Side chains for a nanobody against a NifU domain protein

A glutamate on one helix of the target holds the nanobody's CDR2 loop through hydrogen bonds to its backbone, beside a patch of nonpolar side chains. The target is the NIF system FeS cluster assembly NifU C-terminal domain-containing protein from an unclassified Porphyromonas. Every structure and outcome here comes from computation, with nothing measured.

Target sequence: MNALSFNTENVSEVLSKRVRPLLLQHGGDLELVEVKGKLIRVRFLGSCSSCPSLNDTMERVVQSIVREAFGDDTLQVALRQGVSEDLLQQAKAILRQRKLQP

Starting nanobody: EVQLVESGGGVVQPGGSLRLSCAASGSIFQILPSAWYRQAPGKQRELVALIKILGTTTSADSVKGRFTISRVNAKDTVYLQMNSLRPEDTALYYCYMDIVTFGREGEYWGQGTLVTVSS

Predicted complex (target, then binder):
């Protein structure tokens, strides 16, 4: 099997086709945050998104998968903490509606 | 607790075949690479074949074309098909897996299964 060309579109496809199914089996998910050089930032979602030991474990699993898919052992996967931009925008809308300022 | 259980070793004539099996048991989140190593008397342990998480394989030059590593994910089992066996293939064969369990990653080794190739 020939390695895929390394670019953001192919990273998103590898995450979608090879990583997300594994995570969904375990009650989780992920989204791509950015690709910068050899660094791939992701955010883990789902039932254990704030569990530190699971996050470290999944970071290593995702890193192993992308390195194999692109044939590049220098690729690094890093976790970004926090909520997705979509969830952040939803939260801001709710706060404006409720006027949750004292 | 994770344990590796090897089987399939034995005595065989030159030119024969054997299939080694290694099953992982326990609470496994994900198996990363799996491999077979061997150690002949008086020699260092050497990699025979390795299979990565997406199925990419590598083999030592000395066994290329004769040995094939494979995996059945549903059984957490790795196999080594050994064909055209030679006396120099005589060794203790070890299963190796890099396994993610709940909260940790670890390297696991089997106890070894002996393969003897003699006329």
């Amino acid at each position: 099997m020939n390695a895929l060309s390394f670019n953001t579109e192919n990273v998103s496809e590898v995450l979608s086709k090879r990583v997300r199914p594994l995570l969904l089996q375990h009650g989780g998910d992920l989204e791509l945050v950015e690709v910068k050089g050899k660094l791939i930032r992701v955010r883990f979602l789902g039932s254990c998104s704030s569990c530190p030991s699971l996050n470290d474990t999944m970071e290593r699993v995702v890193q192993s998968i992308v390195r194999e898919a692109f044939g590049d052992d220098t690729l690094q996967v890093a976790l970004r903490q926090g909520v997705s931009e979509d969830l952040l925008q939803q939260a801001k809308a709710i706060l404006r509606q409720r006027k949750l300022q004292p | 607790e994770v344990q590796l259980v090897e089987s399939g070793g034995g005595v065989v004539q030159p030119g024969g075949s054997l299939r080694l099996s290694c099953a992982a048991s326990g609470s496994i989140f994900q198996i990363l690479p799996s491999a077979w190593y061997r150690q002949a008397p008086g020699k260092q342990r050497e990699l025979v074949a390795l299979i990565k998480i997406l199925g990419t394989t590598t083999s030592a030059d000395s066994v290329k074309g004769r040995f094939t590593i494979s995996r059945v994910n549903a059984k957490d089992t790795v196999y080594l098909q050994m064909n055209s066996l030679r006396p120099e293939d005589t060794a203790l064969y070890y299963c190796y897996m890099d396994i993610v369990t709940f909260g940790r990653e670890g390297e696991y080794w089997g106890q070894g299964t002996l393969v003897t190739v003699s006329s």

Numbering runs sequentially along each chain, without an antibody scheme, making that glutamate Glu68. Each step makes replacements in the parent sequence, the best nanobody so far.

1. Binder Phe29 rests against target His26 and Met58, binder Thr56 hydrogen-bonds to target Glu68, and binder Gly103 grazes target Ser53 and Thr57. What follows from p.Phe29Asp, p.Thr56Ile and p.Gly103Val? A large predicted loss. The nanobody cannot be placed reliably; burying a charge and removing a hydroxyl may both be costly.

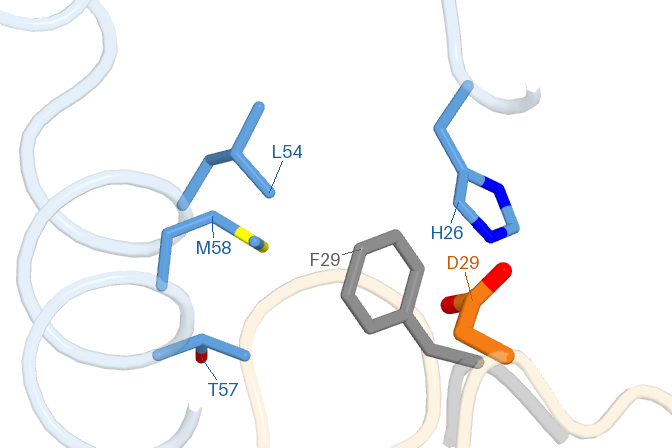
Here p.Phe29Asp is overlaid on the parent pose, old side chain gray, new orange, and target His26, Leu54, Thr57 and Met58 blue. Here and below, any dashes link polar atoms that lie close in one sampled model; the text follows the consensus of the predictions, so the two can differ.

2. Target Glu68 touches binder Lys52 and hydrogen-bonds to the backbone of binder Gly55. How do p.Lys52Tyr and p.Gly55Lys fare? They come out behind in the prediction. Both contacts survive and CDR1 gains others, so the contacts do not explain the result.

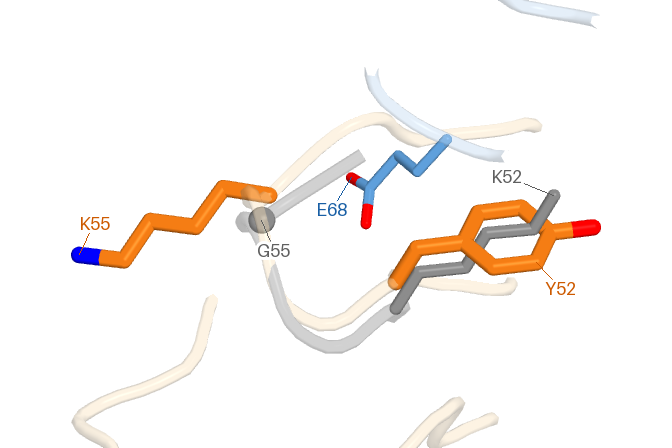
The replacements p.Lys52Tyr and p.Gly55Lys beside target Glu68.

3. What about p.Leu32Ser and p.Val100Phe, where the leucine meets target Val61 and the valine target Thr57? The prediction is a loss. Binder Phe100 reaches both target residues, but the serine holds no stable contact. The pose shifts, and target Arg60 trades binder Glu105 for Asp98. Losing leucine's nonpolar surface or accommodating the ring could be responsible.

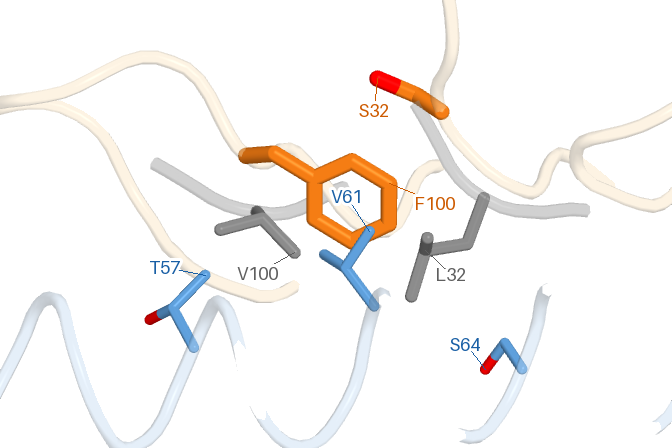
Target Thr57, Val61 and Ser64 with p.Val100Phe and p.Leu32Ser.

4. Binder Leu54 nestles among target Arg18, Ile65, Glu68 and Ala69, and its backbone, like that of binder Gly55, bonds to the glutamate. What do p.Leu54Ile and p.Gly55Arg do? They fall far behind in the prediction, leaving no dependable pose. Branching near the backbone, or bulk replacing glycine, may distort the loop.

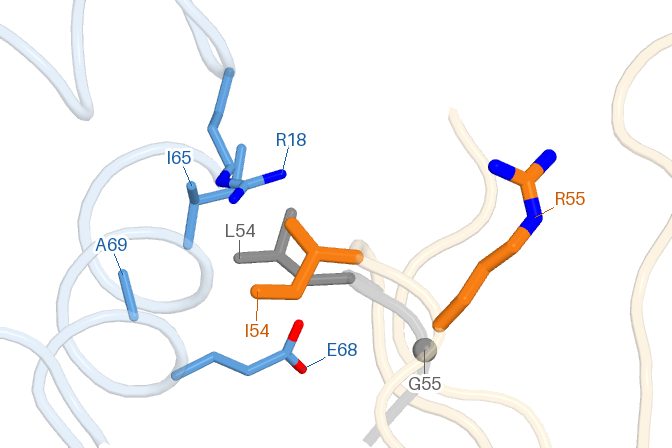
A view of p.Leu54Ile and p.Gly55Arg with target Arg18, Ile65, Glu68 and Ala69.

5. Binder Ile53 lies against target Ile65 and bonds through its backbone to target Glu68. What if p.Ile53Gln accompanies p.Phe29Ser, at the ring touching target His26 and Met58? The predicted loss is large, and the placement uncertain. Polar side chains probably cover these largely nonpolar surfaces poorly.

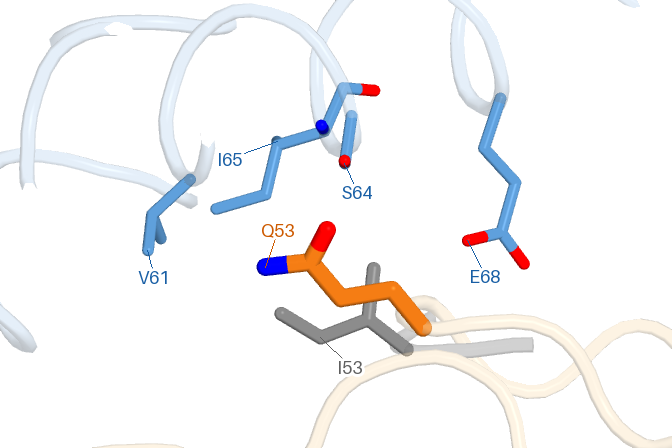
An overlay of p.Ile53Gln on the parent pose, with target Val61, Ile65 and Glu68.

6. How does p.Phe29His, at that same ring, combine with p.Val100Lys, at the contact with target Thr57? This variant lands far behind in the prediction, without a settled pose. Histidine is more polar than phenylalanine, and lysine may bring like charge near target Arg60.

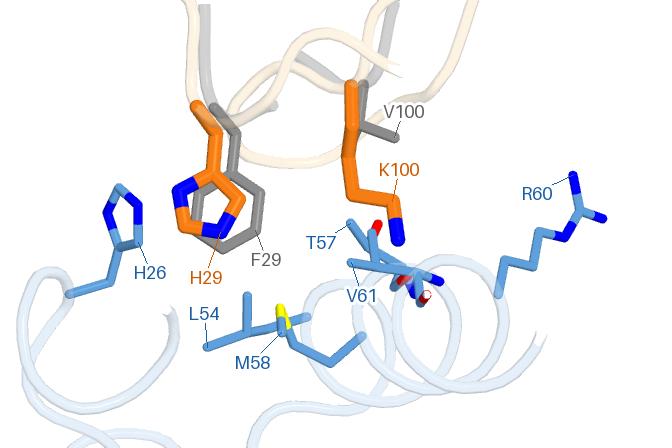
Both p.Phe29His and p.Val100Lys on the parent pose, with target His26, Thr57, Met58 and Arg60.

7. Where do p.Phe29Arg and p.Gly55Ala lead, changing the ring on target His26 and Met58 and the glycine bonded to target Glu68? To a large predicted loss. No trustworthy arrangement emerges. Another setback involving binder Phe29 suggests that its ring matters, although alanine may contribute.

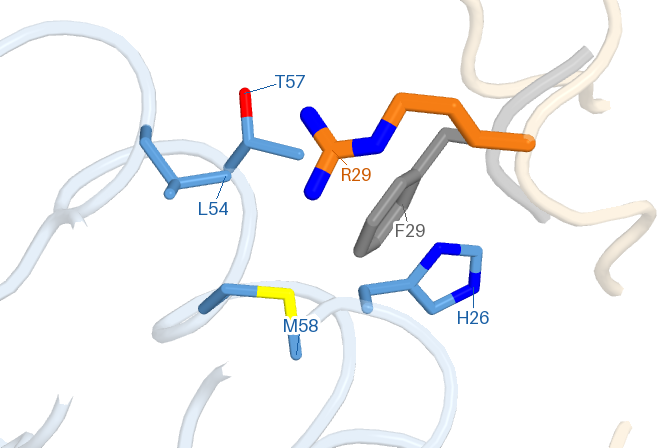
The parent pose carrying p.Phe29Arg, near target His26 and Met58.

8. What happens with p.Phe29Leu, p.Leu54Gln and p.Thr56Lys, whose original residues touch target Met58, Ile65 and Glu68 respectively, among others? The design trails by a wide predicted margin, and its contacts cannot be read reliably. Lysine might complement the glutamate, but lost nonpolar packing and a missing hydroxyl plausibly outweigh any attraction.

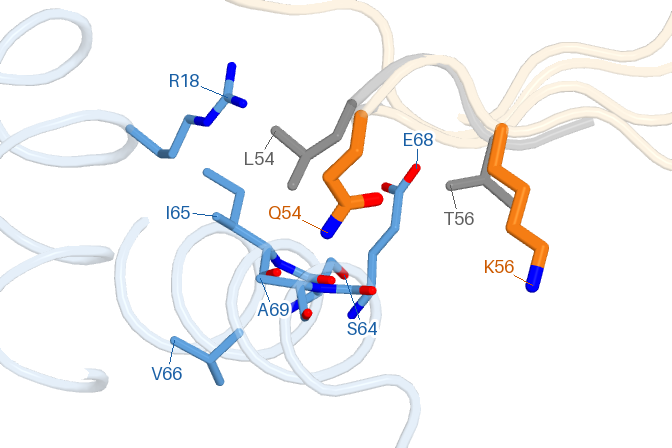
Target Arg18, Ile65, Glu68 and Ala69 with p.Leu54Gln and p.Thr56Lys on the parent pose.

9. Binder Ile31 has no lasting target contact, whereas binder Phe29 meets target His26 and Met58. What of p.Phe29Leu with p.Ile31Pro? It comes out behind in the prediction, though less so than the previous step. The pose is unresolved. Leucine may imperfectly replace a flat ring, or proline may bend CDR1.

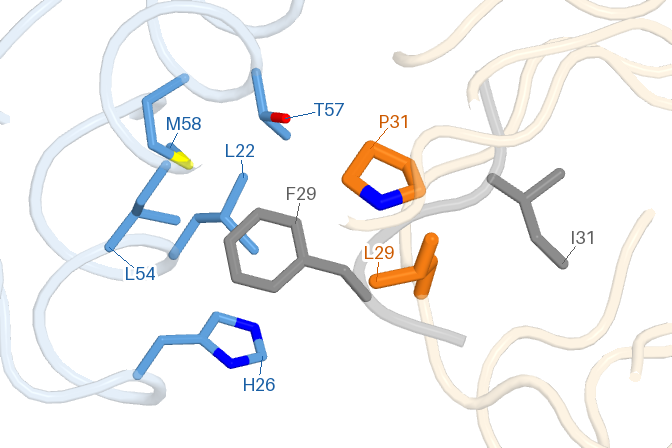
An overlay of p.Phe29Leu and p.Ile31Pro on the parent pose, with target Leu22, His26 and Met58.

10. Binder Ile53 covers target Ile65 and, like binder Gly55, offers its backbone to target Glu68. How do p.Ile53Ala and p.Gly55Asp compare? They bring a predicted loss, with no clear placement. Alanine presumably covers less of the helix, while aspartate could repel the glutamate.

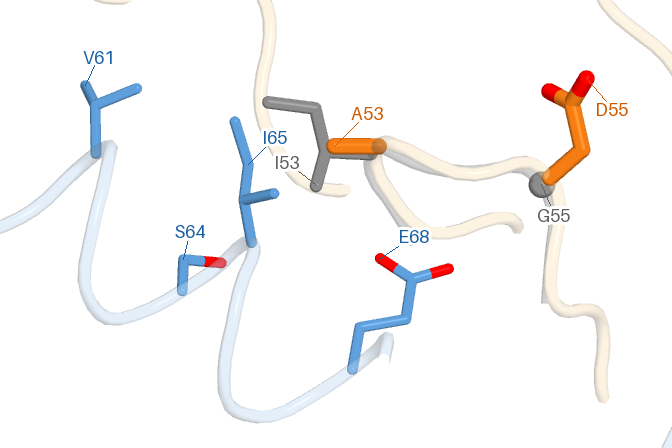
The replacements p.Ile53Ala and p.Gly55Asp near target Val61, Ile65 and Glu68.

11. Binder Gln30 touches target Leu22, while binder Lys52 and Ile53 lean on target Glu68 and Ile65 respectively. What comes of p.Gln30Phe, p.Lys52Gly and p.Ile53Pro? The parent sequence stays ahead in the prediction. The new ring spans target Leu22, Val61 and Ile65, but glycine only brushes target Glu68. Proline touches that glutamate without the backbone hydrogen bond, a likely cost of lacking an amide hydrogen.

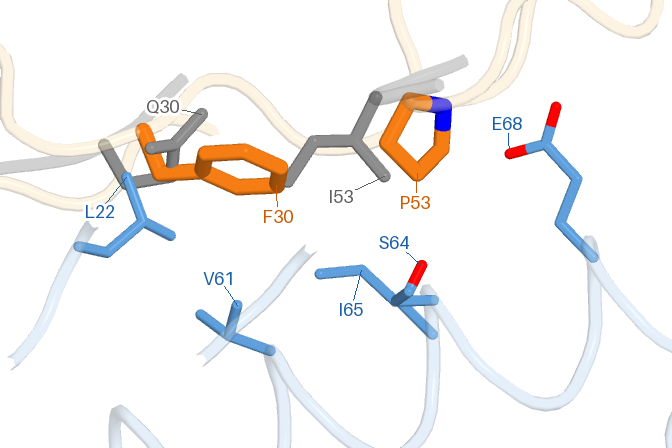
Target Leu22, Val61, Ile65 and Glu68 with p.Ile53Pro and p.Gln30Phe.

12. Binder Gly55 bonds to target Glu68, binder Gly103 skims target Ser53 and Thr57, and binder Glu105 forms a salt bridge with target Arg60. What do p.Gly55Ser, p.Gly103Glu and p.Glu105Gln change? The prediction is about level, and the parent sequence stays. Serine keeps the backbone bond, and glutamine hydrogen-bonds to target Arg60. Binder Asp98 now pairs with that arginine and binder Phe102 meets target His26, perhaps compensating for the lost bridge.

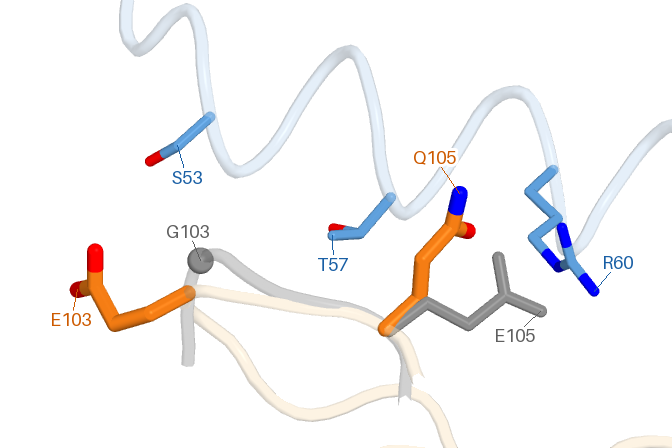
A view of p.Glu105Gln and p.Gly103Glu with target Ser53, Thr57 and Arg60.

13. And p.Leu54Ile and p.Gly55Phe, in the turn holding target Glu68, together with p.Gly103Leu, at the light contact with target Ser53 and Thr57? A large predicted loss follows, with the pose undetermined. As in step 4, a crowded turn is plausible, but branching and bulk cannot be separated.

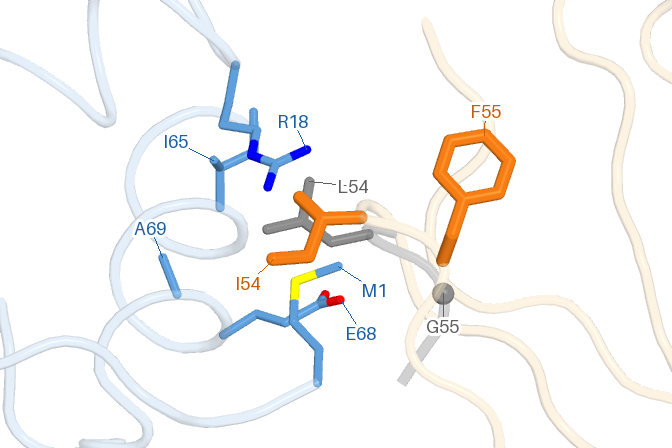
Target Arg18, Ile65, Glu68 and Ala69 around p.Leu54Ile and p.Gly55Phe.

14. Binder Gln30 lies on target Leu22, and binder Phe102 has no consistent partner. How do p.Gln30Ile and p.Phe102Met turn out? They come out ahead in the prediction, and both enter the parent sequence. Isoleucine keeps the leucine contact, while methionine grazes target His26. A nonpolar neighbor probably suits leucine better than an amide does, though either replacement could supply the gain.

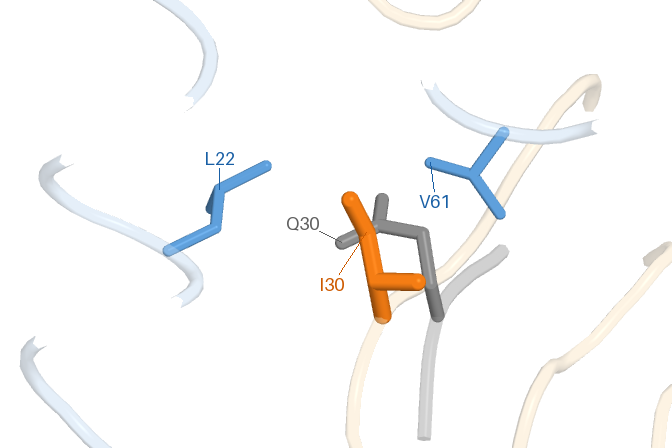
The replacement p.Gln30Ile beside target Leu22 and Val61.

15. Binder Ile53 rests on target Ile65 and, along with binder Thr56, hydrogen-bonds to target Glu68. What results from p.Ile53Lys and p.Thr56His? The variant falls far behind the new parent sequence in the prediction. Yet those contacts persist, lysine adds target Leu22, and binder Ile30 reaches target Met58. The contacts leave this unexplained; partly burying lysine's charge is one possibility.

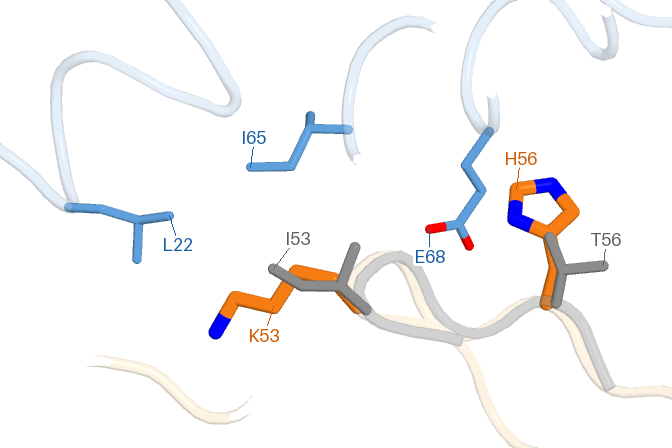
Target Leu22, Ile65 and Glu68 with p.Thr56His and p.Ile53Lys.

16. Binder Ile53 meets target Ile65 and Glu68, binder Gly103 brushes target Ser53, Leu54 and Thr57, and binder Glu107 has no regular contact. What do p.Ile53Tyr, p.Gly103Ser and p.Glu107Asp bring? A predicted gain, and all three are kept. Tyrosine preserves isoleucine's packing and backbone bond, while neither other new residue steadily engages the target. Binder Ile30 adds target Val61, binder Leu32 adds target Ser64, and binder Asp98 forms a salt bridge with target Arg60. This suggests closer seating, creditable to no single replacement.

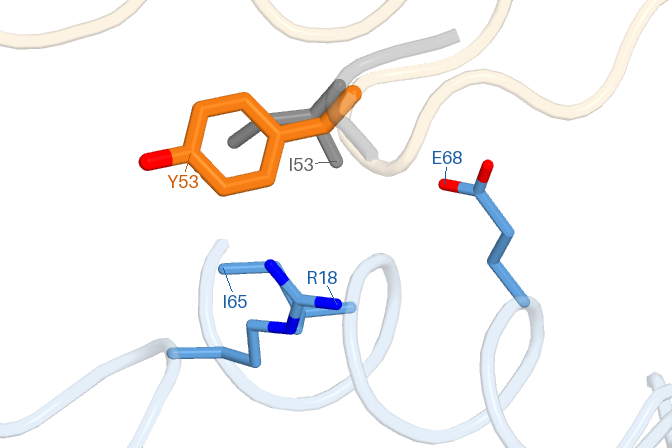
A view of p.Ile53Tyr with target Arg18, Ile65 and Glu68.

The best design overall carries p.Gln30Ile, p.Ile53Tyr, p.Phe102Met, p.Gly103Ser and p.Glu107Asp. It comes out far ahead of the start in the prediction, with moderate confidence in its modelled interface.

Final nanobody: EVQLVESGGGVVQPGGSLRLSCAASGSIFIILPSAWYRQAPGKQRELVALIKYLGTTTSADSVKGRFTISRVNAKDTVYLQMNSLRPEDTALYYCYMDIVTMSREGDYWGQGTLVTVSS

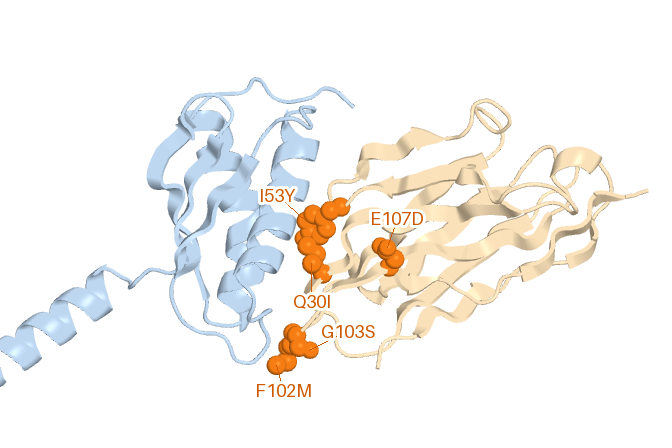
The final complex, target pale blue and binder pale orange, with side chains that differ from the start as orange spheres.

What, then, does this target want? The predictions favor nonpolar CDR1 side chains, binder Phe29, Ile30 and Leu32, over target Leu22, His26, Met58 and Val61. In CDR2 they favor isoleucine or tyrosine at position 53 against target Ile65, leucine at 54, glycine or serine at 55 and threonine at 56, all bonding through the backbone to target Glu68, with binder Lys52 alongside. In CDR3, the favored design sets binder Val100 on target Pro52 and Thr57, binder Met102 on target Ser50, and acidic binder Asp98 and Glu105 against target Arg60, although glutamine at 105 appears tolerated.

Because replacements always come in groups, the cautions are inferences. The predictions favor leaving binder Phe29, Leu54 and Thr56 intact, keeping bulk and charge away from position 55, and avoiding small, charged or strongly polar side chains, as well as proline, at position 53.